# Nanobody design review: a recombinase target

The starting design was a nanobody that lay across a loop of its target, a recombinase, and reached toward neighbouring helices. All structures and binding outcomes here were computed, not measured.

Target sequence: MKRSPLKSRRDKPRRKAPERVQHNRTKPKAGAPPTARERQHIAEVGAMPCLVCGRPSTVHHVTASRHGGRITRTHKRVVPLCPVHHQIQHGPRESVEALNHGGFFDEYGIDLLAVADRLWAAFEARG

Starting nanobody: QVQLQESGGGLVQAGGSLRLSCTASGRTDSINLMGWFRQAPGKEREFVATVTWIKGSTDYADSVKGRFTISRDNAKNTVYLQMNSLKPEDTAVYYCAAIDVGDFDPDGPLDYWGQGTQVTVSS

Folding the sequences together gives this model.
Amino acid sequence: MKRSPLKSRRDKPRRKAPERVQHNRTKPKAGAPPTARERQHIAEVGAMPCLVCGRPSTVHHVTASRHGGRITRTHKRVVPLCPVHHQIQHGPRESVEALNHGGFFDEYGIDLLAVADRLWAAFEARG
Amino acid sequence: QVQLQESGGGLVQAGGSLRLSCTASGRTDSINLMGWFRQAPGKEREFVATVTWIKGSTDYADSVKGRFTISRDNAKNTVYLQMNSLKPEDTAVYYCAAIDVGDFDPDGPLDYWGQGTQVTVSS
């Protein structure tokens, strides 16, 4: 028995249409806001030269290992990368977003997770 | 720990040339890039040029492209900045910087900076 419904109703989509479509475009969920110490760390990292090319940096939150394992996003695991080496729209062949963390390591020899952890450890040691 | 020593600055007339050198000493075997930054009085430090150690890739600020050339001598742990067609706007203190991502010193920084060398370009 068929009604002349919109296609979406026929899909009975109680688990249908992934809601990610509308929400993923804006990325509204960044996780918890940074603490005061984490904001200071992010500011200091953002002032460092890009690890690849030395240009002025943005701050990249590291969410994977070079081996592909997923890492929880935290405001402590940040590294300095210029827009070309950070973001796919600026570096479609050069950026970590384009290469993933394993490809980034293969291309530049930089283990971003290891760097992020060392930067946080050095920051903690100072205060 | 890495120490950086710049040399080659000075006074030169517009249109002239200078060659800066920066030599790294200490634990230098894990440096992944070196480069040059500059700071004019009352301005923020700005990127000039870099060269990566593994691939030898170079990058330049738009304001110096075609006039400045960065190069390296891996045997001497030295980078050079050949500055041609100098303009009064190039007047600044030039700083050498190095990034060491392979250093296993948990208390040490990843970025190292020289003391700076003055470049003055007269009209």

Numbering is sequential along each chain and follows no antibody scheme. The binder's Asn32 (CDR1) and Thr50 (CDR2) hydrogen-bonded to the loop backbone, while its Leu33, Ile99 and framework residues Phe37, Phe47 and Trp113 packed around the loop. Binder Lys55 and Asp59 formed salt bridges with target Glu107 and Arg55, respectively, and CDR3's Leu110 rested on target Leu119.

Each design was compared with the parent sequence, meaning the best one so far.

## 1. K55H and G102W

Binder Lys55 paired with target Glu107, and Gly102 grazed target Arg118. Replacing both reduced predicted binding. No reliable pose emerged; the lost charge or the bulky tryptophan could have been responsible.

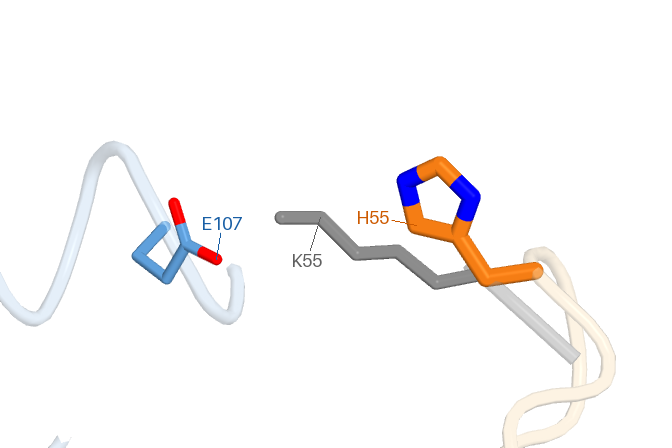
K55H is overlaid on the parent pose near target Glu107, with the old side chain gray, the new one orange and the target blue. Dashes in these pictures mark polar contacts in a single prediction; the text goes by what most predictions agree on, which may be fewer bonds.

## 2. L33I

Binder Leu33 lay against target Val52 and Cys53. With isoleucine, predicted binding was reduced. Its placement was uncertain, but branching nearer the backbone may fit this loop poorly.

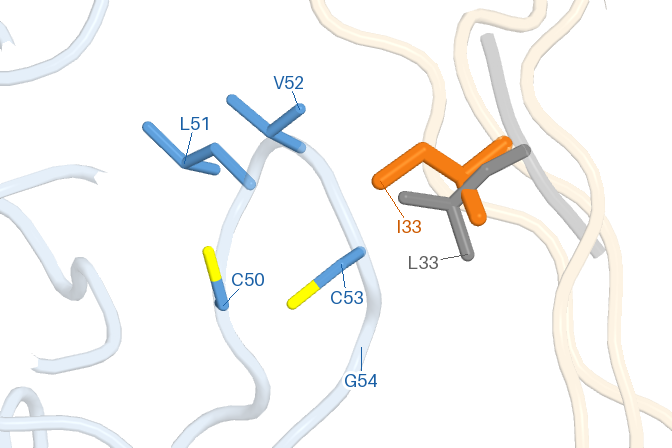
L33I is shown with target residues Cys50 to Gly54.

## 3. D100E and G108S

In CDR3, Asp100 brushed target Arg118, and Gly108 had no consistent contact. The pair of edits reduced predicted binding. Without a dependable pose, the cause remained unclear.

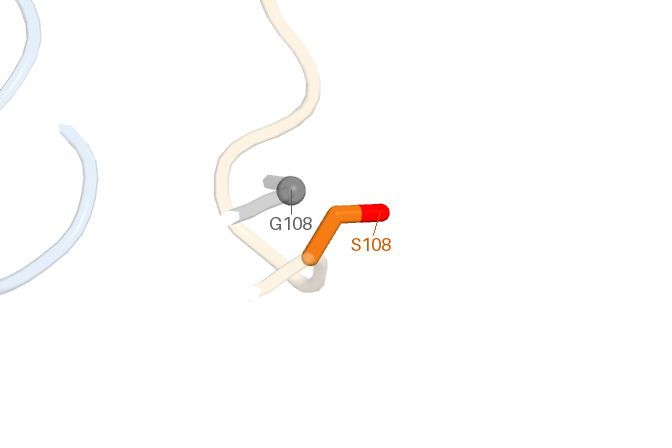
G108S is shown with no target residue near enough to draw.

## 4. D107L

Asp107 in CDR3 had no lasting contact with the target. Leucine improved predicted binding, and the edit was carried forward. Leu107 packed against target Ala121 and Ala125, although binder Asp59 lost its packing against target Arg55. The small alanines probably offer a nonpolar helix face better suited to leucine than to a carboxylate.

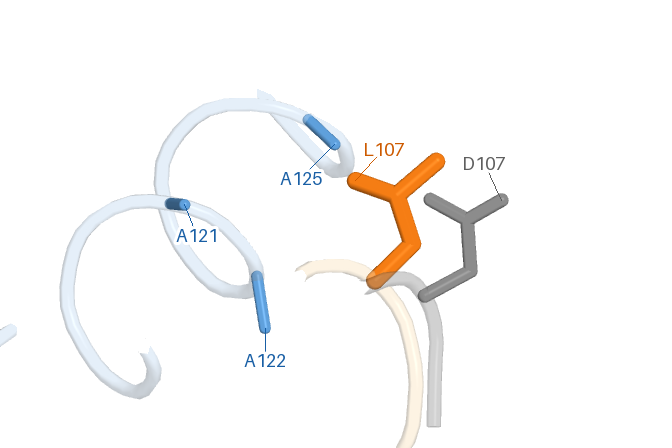
D107L is shown beside target Ala121, Ala122 and Ala125.

## 5. D103T and L110F

Binder Asp103 made no regular contact, whereas Leu110 sat against target Val115, Arg118 and Leu119. Predicted binding was greatly reduced. The complex could not be modelled reliably; phenylalanine may have crowded the helix, though neither edit was tested alone.

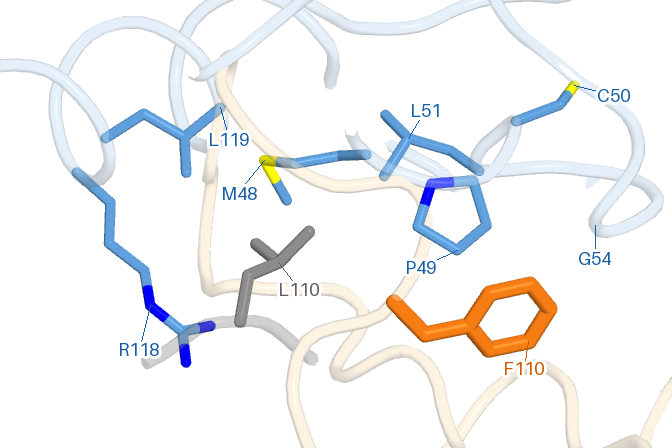
L110F is overlaid on the parent pose near target Leu51, Arg118 and Leu119.

## 6. N32S and D103W

Binder Asn32 hydrogen-bonded to the backbone of target Leu51, while Asp103 lacked a steady partner. These edits sharply reduced predicted binding and left the pose uncertain. Serine may be too short to keep the bond, but tryptophan could also have interfered.

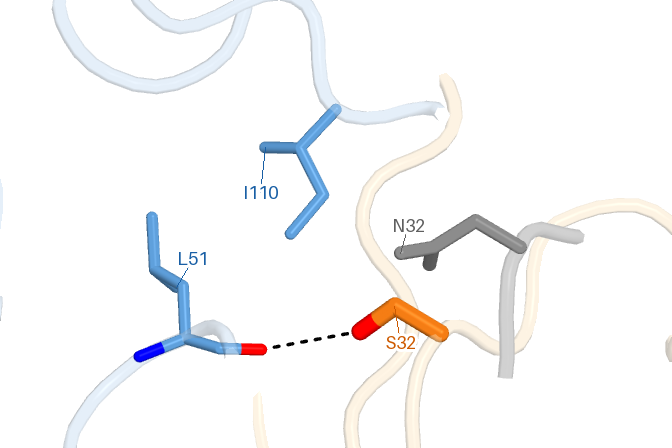
N32S is shown with target Leu51 and Ile110.

## 7. D105Y

Asp105 in CDR3 only skimmed target Arg118. Tyrosine greatly reduced predicted binding, and no trustworthy pose resulted. So light a contact hardly explains the loss, although the negative charge may have complemented the arginine or supported CDR3's shape.

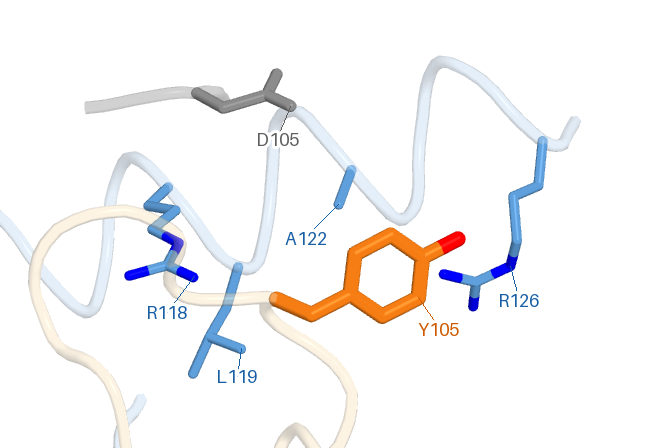
D105Y is overlaid on the parent pose near target Arg118, Leu119, Ala122 and Arg126.

## 8. L110Q and D111Y

Binder Leu110 contacted target Val115, Arg118 and Leu119, and Asp111 lightly touched target Met48 and Pro49. Predicted binding was strongly reduced in this design, whose pose was unresolved. A polar glutamine plausibly suited the hydrophobic site poorly, but the tyrosine's share is unknown.

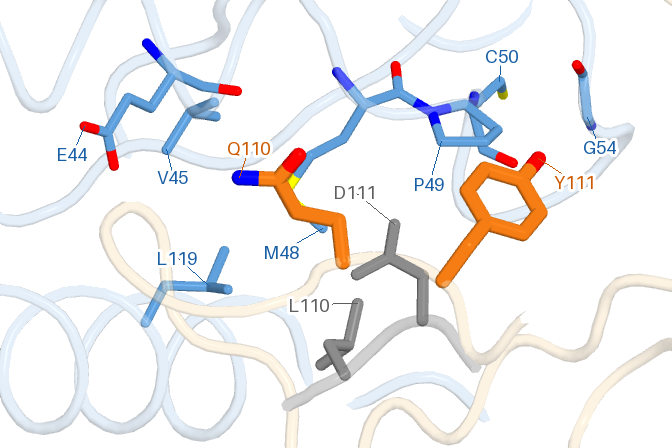
L110Q and D111Y are overlaid on the parent pose near target Met48, Pro49 and Leu119.

## 9. T52N

Thr52 in CDR2 made marginal contact with target Val52. Asparagine greatly improved predicted binding and joined the parent sequence. It hydrogen-bonded to that valine's backbone, probably because its amide reaches farther than threonine's hydroxyl. Binder Lys55 also gained packing against target Tyr108, while binder Lys65 came near the similarly charged target Arg55.

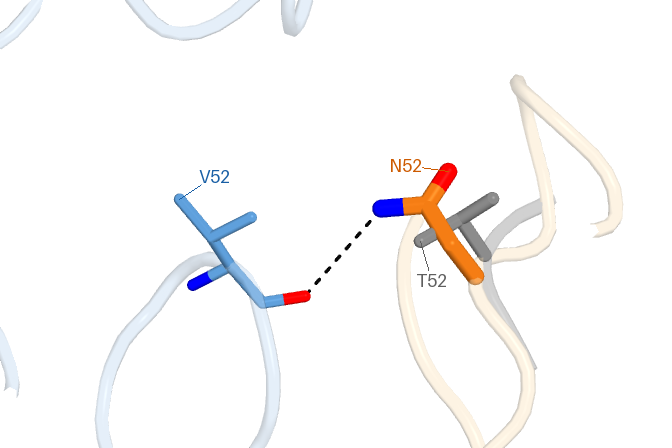
T52N is shown beside target Val52.

## 10. L107F

Binder Leu107 covered target Ala121 and Ala125. Phenylalanine left predicted binding essentially unchanged, so leucine stayed. The ring met the same alanines, suggesting that leucine already supplied enough nonpolar surface.

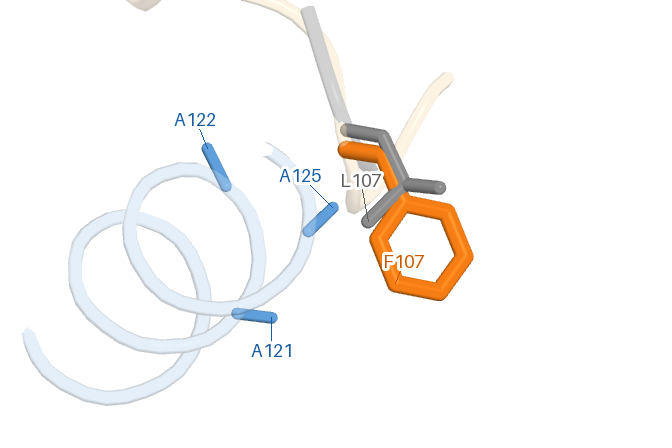
L107F is shown with target Ala121, Ala122 and Ala125.

## 11. L33F

Leu33 in CDR1 rested on target Val52 and Cys53. Enlarging it greatly reduced predicted binding. Phenylalanine contacted target Leu51, Cys53 and Gly54 but lost Val52. Together with L33I, this suggests that the site depends on leucine's shape as well as its hydrophobicity.

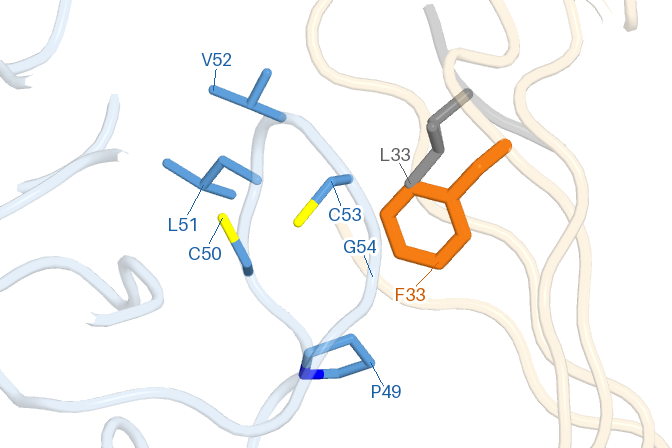
L33F is shown against target residues Pro49 to Gly54.

## 12. I54R and D111V

Binder Ile54 grazed target Tyr108, and Asp111 by now leaned on target Met48. Predicted binding improved, and both edits were kept.

The new Arg54 hydrogen-bonded to the backbone of target Asp106 and lay along target Tyr108 and Gly109, while Val111 met target Pro49. Packing nearby rearranged: that proline gained binder Ile99 and lost Trp113, and binder Leu110 traded target Arg118 for Leu51. Arginine's reach, valine's nonpolar surface or both may have helped.

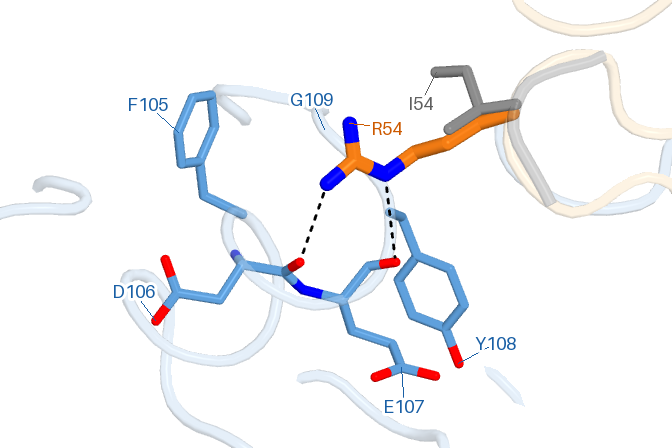
I54R is shown with target residues Phe105 to Gly109.

## 13. R54F

Binder Arg54 bonded to the target's Asp106 backbone and touched its Tyr108 and Gly109. With phenylalanine, predicted binding was about unchanged, and arginine was retained. The ring packed along target Glu107, Tyr108 and Gly109, perhaps offsetting the lost hydrogen bond.

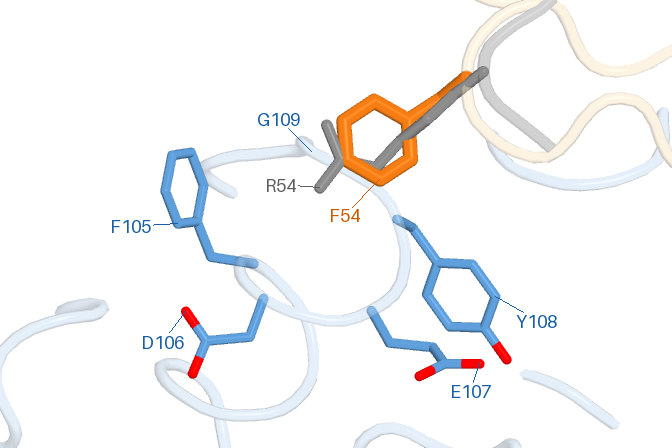
R54F is shown with target residues Phe105 to Gly109.

## 14. I99G

Ile99 in CDR3 nestled against target Pro49 and Leu51. Removing its side chain severely reduced predicted binding. Glycine held no stable contact and the binder shifted, separating its Leu107 from target Ala121 and Ala125, and its Leu110 from target Leu51. Isoleucine therefore seemed to brace CDR3 as well as cover the target loop.

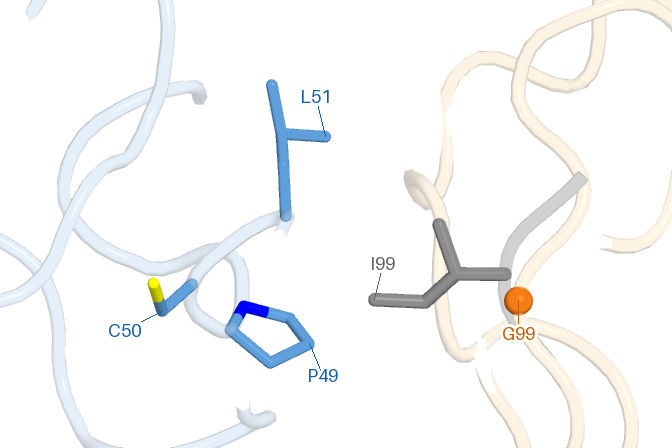
I99G is shown near target Pro49, Cys50 and Leu51.

## 15. N32Y and D100F

Binder Asn32 hydrogen-bonded to the target's Leu51 backbone, and Asp100 used its own backbone to bond with target Arg118. The design left predicted binding roughly unchanged and was not adopted.

Tyr32 packed against target Val52 and Ile110 and bonded to the target's Tyr108 backbone, while Phe100 only brushed Arg118. Binder Lys55 and Asp105 gained hydrogen bonds and Val101 gained packing, but binder Asn52 and Arg54 lost their bonds to the target backbone. Gains and losses may have cancelled.

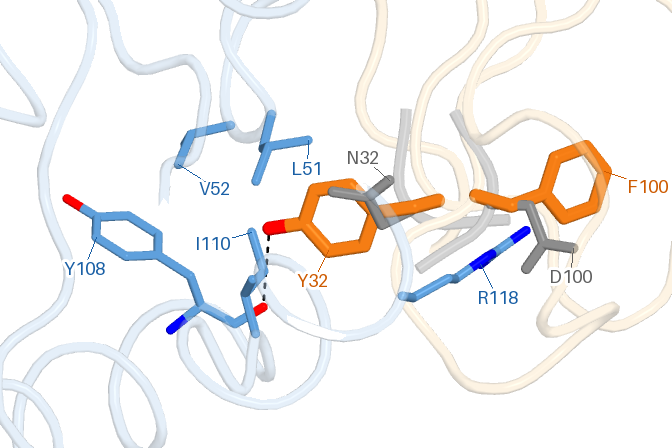
N32Y and D100F are shown with target Leu51, Val52, Tyr108, Ile110 and Arg118.

## 16. T50R and G108A

Binder Thr50 packed against target Cys53 and bonded to its backbone, while Gly108 skirted target Arg118 and Ala122. Predicted binding was greatly reduced, with no credible pose. Arginine may have overfilled the threonine's site, or alanine may have strained CDR3.

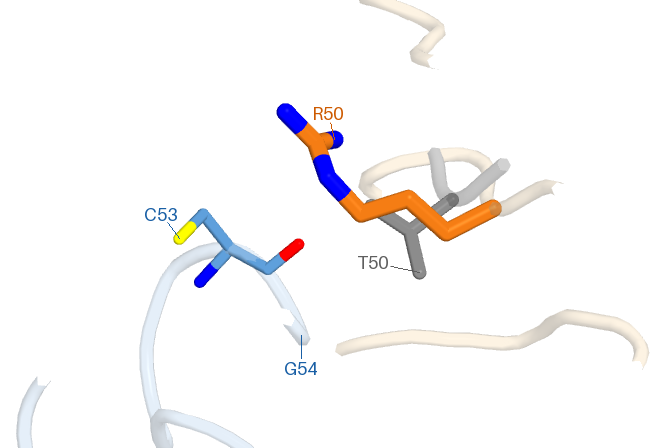
T50R is shown beside target Cys53 and Gly54.

## The resulting design

Design 12 was the best overall, carrying T52N, I54R, D107L and D111V. Its predicted binding was greatly improved over the start, and its interface was modelled with confidence.

Final nanobody: QVQLQESGGGLVQAGGSLRLSCTASGRTDSINLMGWFRQAPGKEREFVATVNWRKGSTDYADSVKGRFTISRDNAKNTVYLQMNSLKPEDTAVYYCAAIDVGDFDPLGPLVYWGQGTQVTVSS

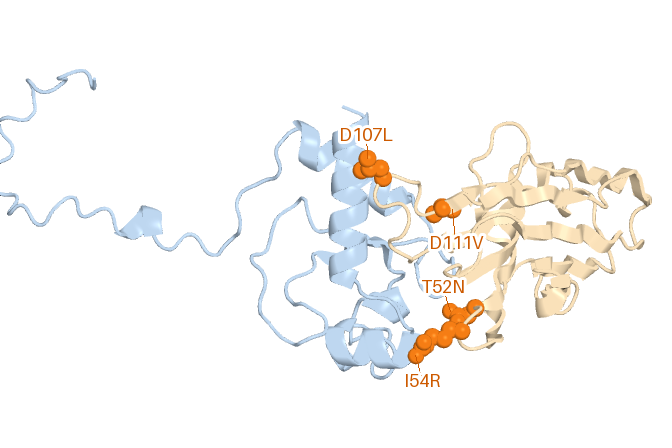
The final complex is shown with the target pale blue, the binder pale orange and side chains that differ from the start as orange spheres.

## What this target wants from a binder

The predictions favored compact polar side chains that reach the backbone of target Leu51, Val52 and Cys53, supplied by binder Asn32, Asn52 and Thr50. Around that loop, they favored closely fitted aliphatic residues: binder Leu33, Ile99 and probably Leu110, alongside the unedited framework Phe37 and Phe47.

On the helix, target Ala121 and Ala125 favored a hydrophobic residue at binder position 107, with leucine and phenylalanine serving about equally. Target Arg118 bonded to the backbones of binder Asp100, Gly102 and Pro109, so CDR3's shape probably matters. Near target Tyr108, binder position 54 accepted arginine or phenylalanine, both in the presence of Val111. Binder Lys55 and Asp59 supplied charges complementary to target Glu107 and Arg55.

The predictions argued against reshaping binder Leu33, stripping Ile99 of its side chain or replacing Asp105 with tyrosine. Paired edits suggested caution, less conclusively, about adding bulk at binder Thr50, Gly102 or Gly108, shortening Asn32, or replacing Lys55, Asp103 or Leu110.